# Reshaping a minibinder against a Kangiella CheW domain protein

The target, a CheW domain protein from Kangiella: MTETVKDVYSFLVPMLDDSLLLPNTVIAEIVPFMNVSLDDDIENNDHWKVGTVIWRNQTIPVVAIERLQGKKDLGDIKRSRIAICYTLNGNEEVPFVALMVRGIPRLVPVDEENSEFIADEIQGQDDGVKAWVKVDGKKALIPDLDFIETKLASA

The starting design, an 89-residue minibinder: MSEKERVKRKLEENFRERGRFYREIAEKYGLKVLAEYAEAAVRRHAPILREYIERANSKEELLELVREEFKNNPELLKEFEEVVGELYE

The predicted pose of the binder on its target:
Amino acid sequence: MTETVKDVYSFLVPMLDDSLLLPNTVIAEIVPFMNVSLDDDIENNDHWKVGTVIWRNQTIPVVAIERLQGKKDLGDIKRSRIAICYTLNGNEEVPFVALMVRGIPRLVPVDEENSEFIADEIQGQDDGVKAWVKVDGKKALIPDLDFIETKLASA
Amino acid sequence: MSEKERVKRKLEENFRERGRFYREIAEKYGLKVLAEYAEAAVRRHAPILREYIERANSKEELLELVREEFKNNPELLKEFEEVVGELYE
């Protein structure tokens, strides 16, 4: 039998400081920053749910992962993109979340040869990050979609 | 059994195999989180396609629904076009 190499095709998408990494099957679409209604005073507060986007006749919460990491500056919001993601636990109250990202996605096949887990100390679990990895030499975060979904559903 | 029932049954078989694929990858060290997320996404896609199968009256109509829904995600669209082809074989 032939040896098989198993990959998880993933989008690697620029963020302000790092990249975001998610399997391509988790992302429904990456769209320009359009049809987004920002919450009031977002540049002067520290909220991580920054607004809503209308996508396929649905109103979807928009999240800035950087705010969960404690970074207040959102950069040039007009140049951002919106990654529409399926939520993964079947919660009909929050079927999608939208993540603010900062560039053009790259599709990469992720395997054990091109990726490396970056170990972190155990910390409080409200920074929105499930894991840090290095893929092809780029540091990337895998967002904690369960945390985000749970907090958005309880709001 | 009716064609629609056969197509739905083949959908369930196809998506079970896709979930198993990602589960096997998740059990490998180093890719666990990505593969677990991909496996969970399979569970989100299945009911979407099941709903389209209920609405469609032919393979061609199902393809039209799938193409419109996923037109801006070429890789996922390609994947689901292949699934639809398999369902009607």

Every structure and binding outcome described here was computed rather than measured.

## The site

The binder's second helix lay across a largely nonpolar patch that included target L21, L22, P23, L88 and I142, reaching target T25 and Y86 at one end. Helix 1 and the following loop met target K6, V110 and D111. On the other flank, the region joining helices 3 and 4 approached target I27, E29, R56 and L107.

Each variant applied one or two swaps to the running best, initially the starting design, and was compared with it. Swaps always name binder residues.

## E24W+N72E

As a result of E24W+N72E, predicted affinity decreased. Binder loop residue N72 had hydrogen-bonded to target E29, and glutamate replaced that bond with a pairing of negative charges. In helix 1, W24 merely grazed target V5. Repulsion was a plausible cause, although neither swap was tested alone.

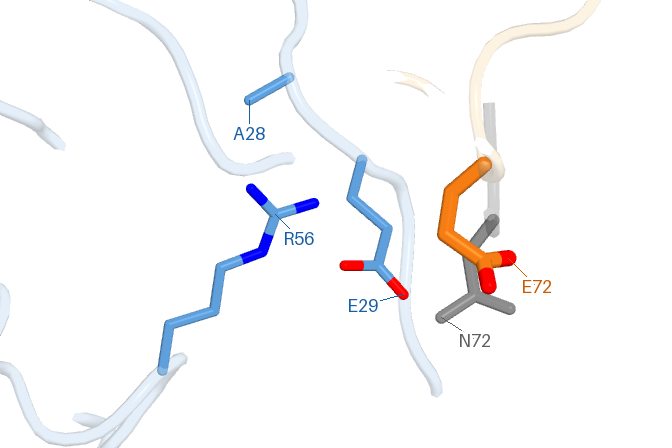
N72E beside target A28, E29 and R56, with the old side chain gray, the new one orange and target residues blue. Here and below, any dashes link polar atoms that lie close in one sampled model; some don't hold up in repeat predictions, and the text doesn't count them.

## L31Y+K71R

The L31Y+K71R swaps compromised modelled affinity for the target. In the loop after helix 1, tyrosine kept leucine's contacts with target V110 and D111, added V8 and E112, and hydrogen-bonded to the K6 backbone. Binder K71 had lacked a consistent partner, whereas arginine brought its positive charge near target R56. Either that charge or the larger ring may have carried a cost.

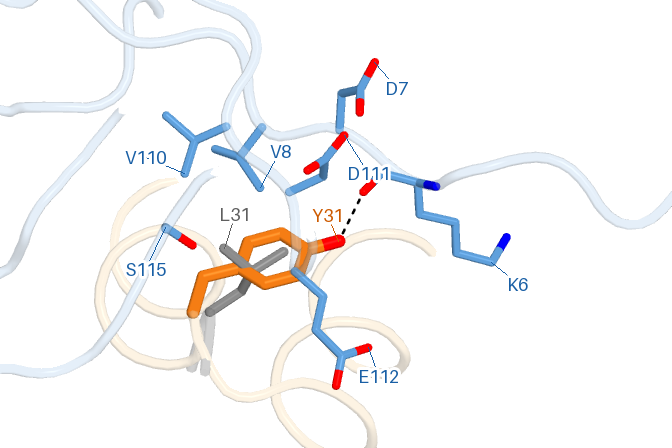
L31Y among target K6, V8, V110, D111 and E112.

## Y37S

It would seem that Y37S left predicted affinity far lower. This helix 2 tyrosine had nestled among target L22, P23, L88, I142 and L145, hydrogen-bonding to the backbones of P143 and L145. Serine retained only the P23 contact. Both side chains carry a hydroxyl, but the ring was probably needed to fill the hollow and deliver that group to the target backbone.

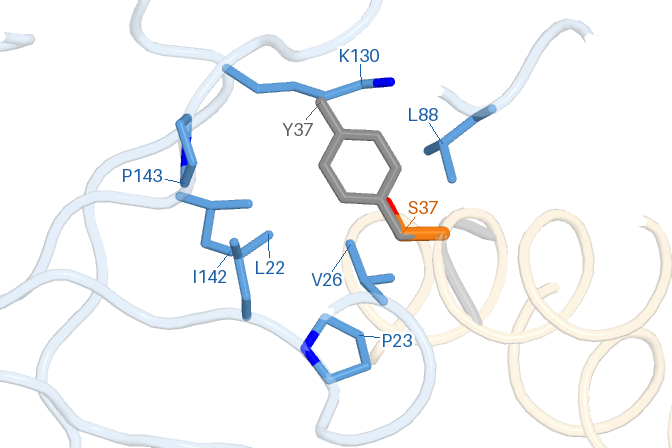
Y37S with target L22, P23, L88, I142 and P143.

## Y22L+E24L

The Y22L+E24L variant was predicted to be a much weaker binder than the running best. In helix 1, position 22 lost a faint contact with target T25, while position 24 went from brushing target K6 to brushing E3. Binder L34 also lost touch with target L22. These modest changes did not explain so large a drop.

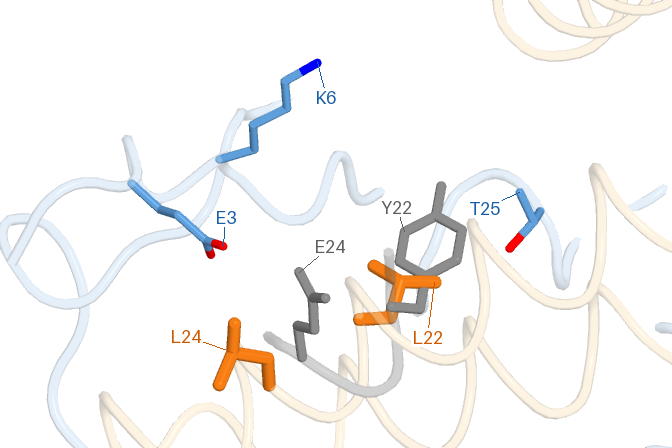
Y22L+E24L with target E3, K6 and T25.

## E75F

I'd call E75F a loser for predicted binding. In helix 4, phenylalanine kept glutamate's contact with target L107 and added N24. However, binder H45 lost both its packing and its backbone hydrogen bond with target T25, suggesting that accommodating the ring disturbed helix 2.

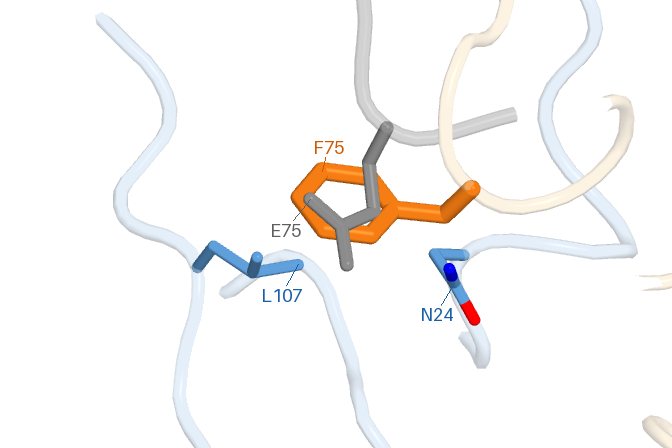
E75F beside target N24 and L107.

## A35M

So, A35M versus the running best: the variant bound more weakly in the model. The helix 2 alanine had skimmed target V8. Methionine rested against it, but binder I25 lost its contact with target K6. The longer side chain may have crowded this edge of the site.

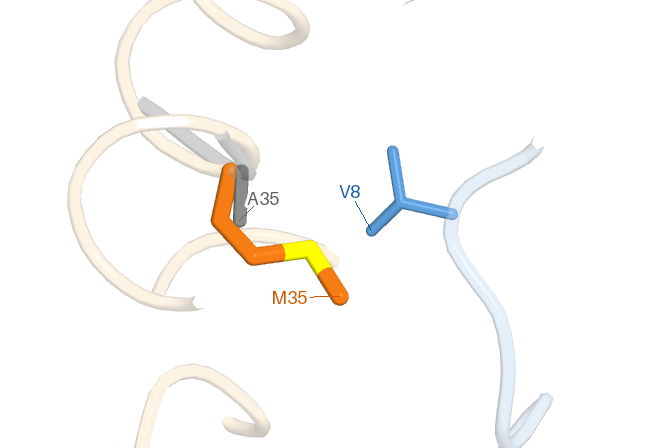
A35M beside target V8.

## L34Q+N72M

As a result of L34Q+N72M, computed affinity increased, and both swaps were carried forward. In helix 2, glutamine gave up leucine's contacts with target V8, L22 and V110 but hydrogen-bonded to S10 and the L21 backbone. At binder position 72, methionine traded the hydrogen bond to target E29 for broader packing across F11, E29 and I30.

The binder also shifted: its L31 left target V110 and D111, and its K28 formed a salt bridge with target E112. The gain could not be assigned to either swap.

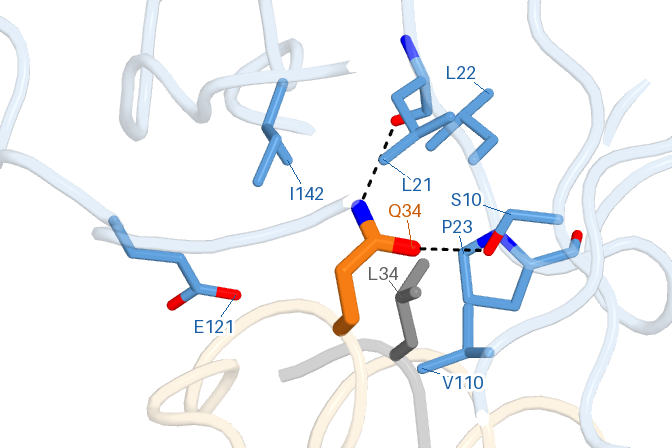
L34Q among target S10, L21, P23, E121 and I142.

## L31Y+V33M

The L31Y+V33M swaps compromised predicted affinity. Binder L31 had come to rest against target I118, A119 and E121, whereas tyrosine lay back by V110 and D111. In helix 2, M33 gained target F117 and A131 but lost valine's contacts with E121. The salt bridge from binder K28 also disappeared, so the bulkier pair may have unsettled the shifted arrangement.

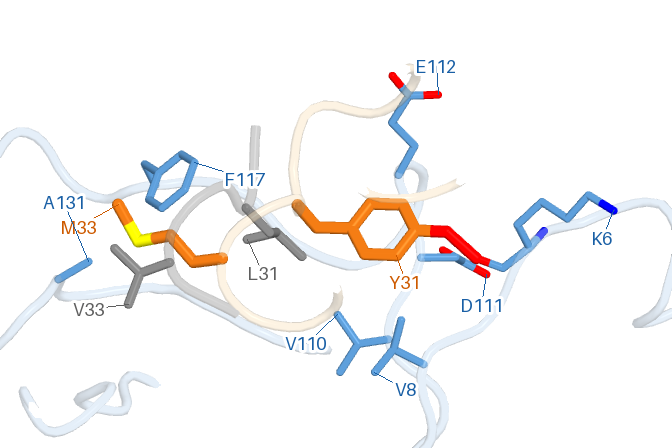
L31Y+V33M with target K6, V110, D111, F117 and A131.

## R44N

R44N appeared to leave modelled affinity far lower. From helix 2, arginine had lain against target Y86 and hydrogen-bonded to the backbones of T87 and P95. Asparagine kept only the bond to the T87 backbone. A short polar side chain probably offered neither arginine's reach nor enough nonpolar surface to compensate.

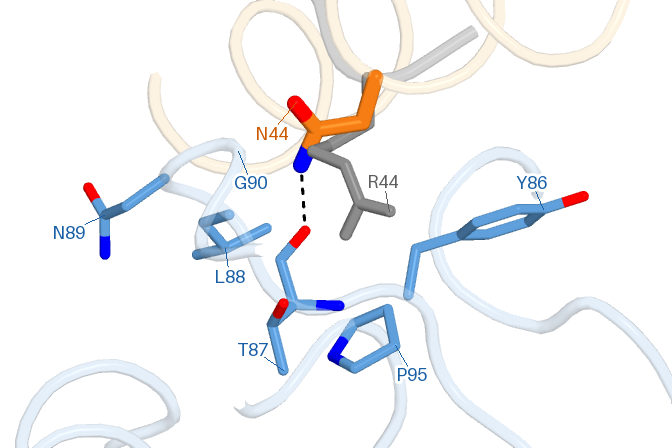
R44N beside target Y86, T87, L88 and P95.

## F21D

The F21D variant was about level with the running best in predicted binding and was not kept. In helix 1, aspartate preserved phenylalanine's contact with target K6 and added a salt bridge to it. Exposed charge pairs often gain little because water already solvates them well, which may have applied here. Binder R44 also slipped off target Y86.

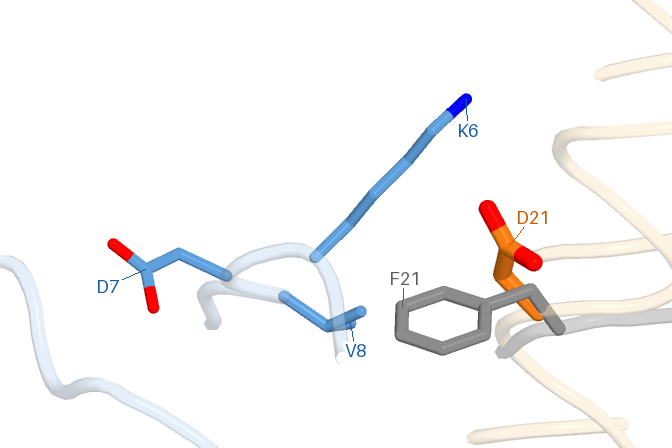
F21D beside target K6, D7 and V8.

## M72G

I'd call M72G a winner for predicted binding, and it joined Q34 in the running best. Glycine surrendered methionine's packing against target F11, E29 and I30, but its neighbours regained contacts. The binder E69 backbone hydrogen-bonded to target R56, binder N73 bonded to the target I27 backbone, and binder E75 met target L107. Removing the side chain probably let the loop settle closer.

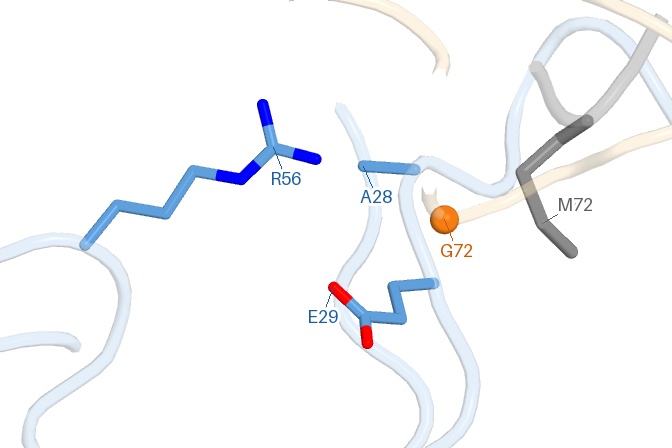
M72G near target A28, E29 and R56, with the old binder laid onto the new pose.

## R44L+N73E

So, R44L+N73E versus the running best: the variant was predicted to bind far more weakly. It could not be placed reliably on the target, so its contacts were unknown. Binder R44 had hydrogen-bonded to the backbones of target T87 and P95, and binder N73 to those of target N24 and I27. Neither replacement side chain normally donates hydrogen bonds, a possible explanation that left the blame undivided.

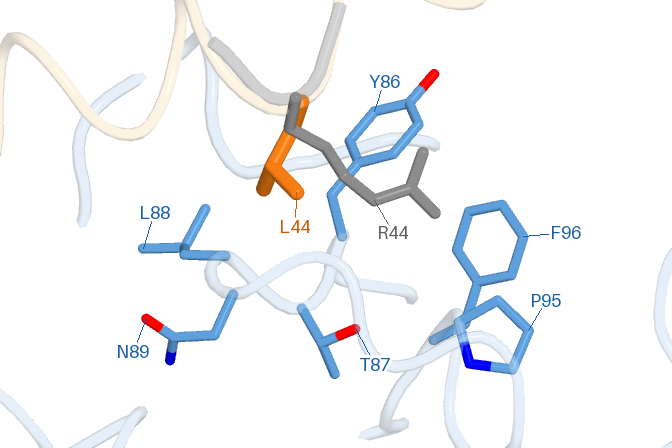
R44L near target Y86, T87, L88 and P95, with the variant laid onto the earlier design's pose.

## L31M+N73K

As a result of L31M+N73K, expected affinity fell sharply. Methionine only brushed target V110 and V133, where leucine had packed. Lysine lost asparagine's bonds to target N24 and I27 and, although it bonded to Y86, sat close to the positive R56. Repulsion and looser packing could both have contributed.

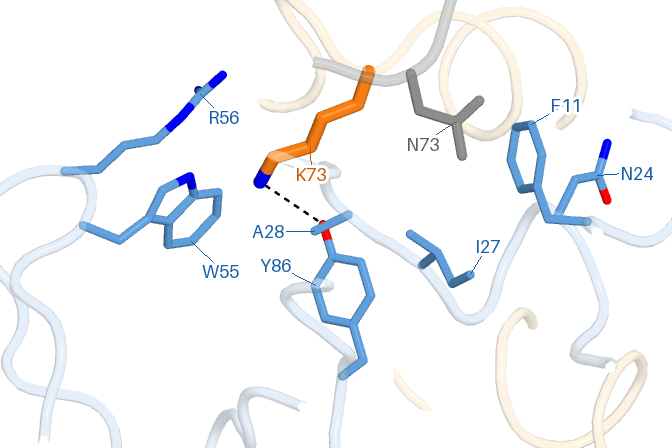
N73K among target N24, I27, R56 and Y86.

## Y29F+L31A

The Y29F+L31A swaps reduced computed affinity for the target. Binder Y29 had rested against target D111 and E112, but phenylalanine scarcely reached E112. Alanine kept leucine's contact with target V110 and lost V133. Trimming both side chains probably left this loop too little contact surface.

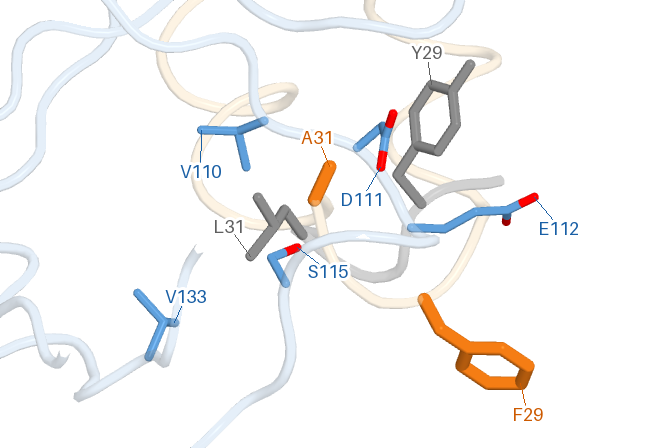
Y29F+L31A with target V110, D111, E112 and V133.

## Q34L+F70Y

It would seem that Q34L+F70Y left predicted affinity higher, and both swaps were kept. The restored leucine gave up the hydrogen bond to target S10 but added V8 and V110 to its contacts with L21, L22, P23 and I142, plausibly a better match for this nonpolar patch. In helix 3, tyrosine only grazed target Y86, as phenylalanine had. The contacts pointed toward position 34, but neither swap was isolated.

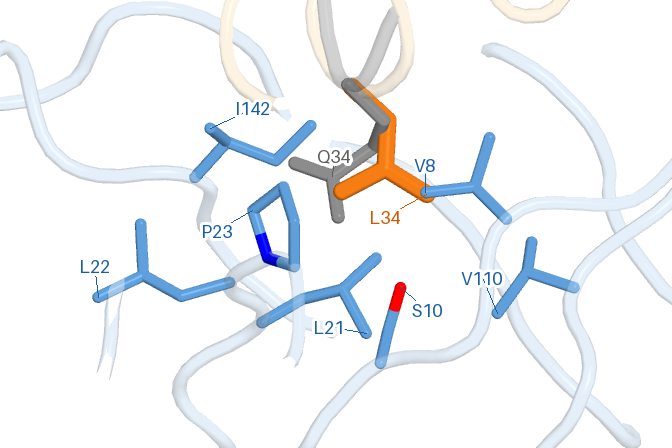
Q34L among target V8, S10, L21, L22, P23, V110 and I142.

## R44V+E68G

The R44V+E68G variant was essentially no different from the running best in modelled binding and was not kept. Valine lost arginine's bonds to target T87 and P95, yet held Y86 and gained L88. In helix 3, position 68 lost its backbone hydrogen bond to target R56. Nonpolar packing may have substituted for arginine's bonds in a way asparagine could not, although the accompanying glycine clouded that comparison.

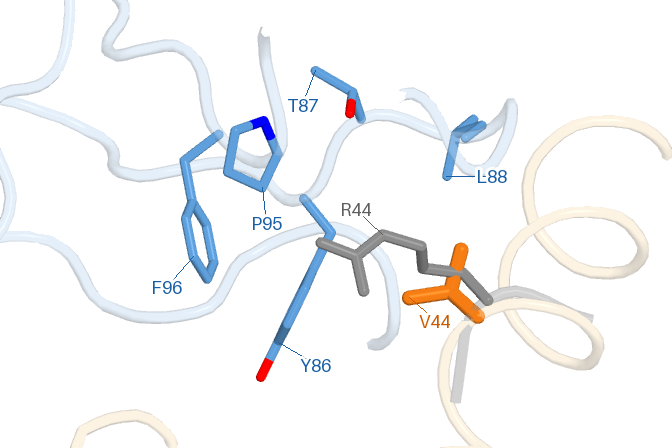
R44V beside target Y86, T87, L88 and P95.

## The final design

The overall best emerged from Q34L+F70Y and was predicted, with a confidently modelled interface, to bind far better than the start. Because position 34 had returned to leucine, its net change was just F70Y+N72G.

The final sequence: MSEKERVKRKLEENFRERGRFYREIAEKYGLKVLAEYAEAAVRRHAPILREYIERANSKEELLELVREEYKGNPELLKEFEEVVGELYE

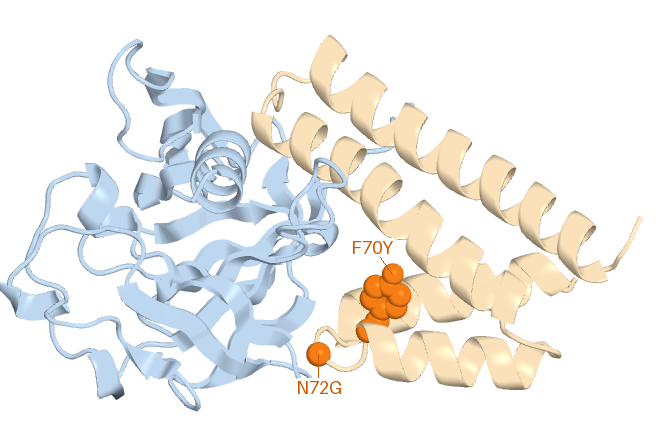
The final complex, with the target pale blue, the binder pale orange and the side chains that differ from the start as orange spheres.

## What this target wanted from a binder

The predictions favored an interface built on binder helix 2. Y37 supplied both a ring for the target's nonpolar hollow and hydrogen bonds to its backbone. Leucine suited position 34, although glutamine also appeared in improved designs. Position 44 was served by arginine's long reach or, alongside E68G, by valine's packing against target Y86 and L88. Asparagine there fared badly, as did leucine paired with N73E.

On the binder's flanks, the predictions favored glycine at 72, with neutral, hydrogen-bonding N73 beside it. They also favored retaining Y22, Y29 and L31, though the evidence for these three, like that for N73 and Y70, came only from paired swaps.

They argued against shrinking binder Y37, adding bulk at positions 35 or 75 and, less certainly, placing like charges near target E29 or R56. Extra contacts at one position were a poor guide to predicted affinity: several larger side chains touched more of the target in designs that fared worse, while glycine at 72 touched less and improved the design.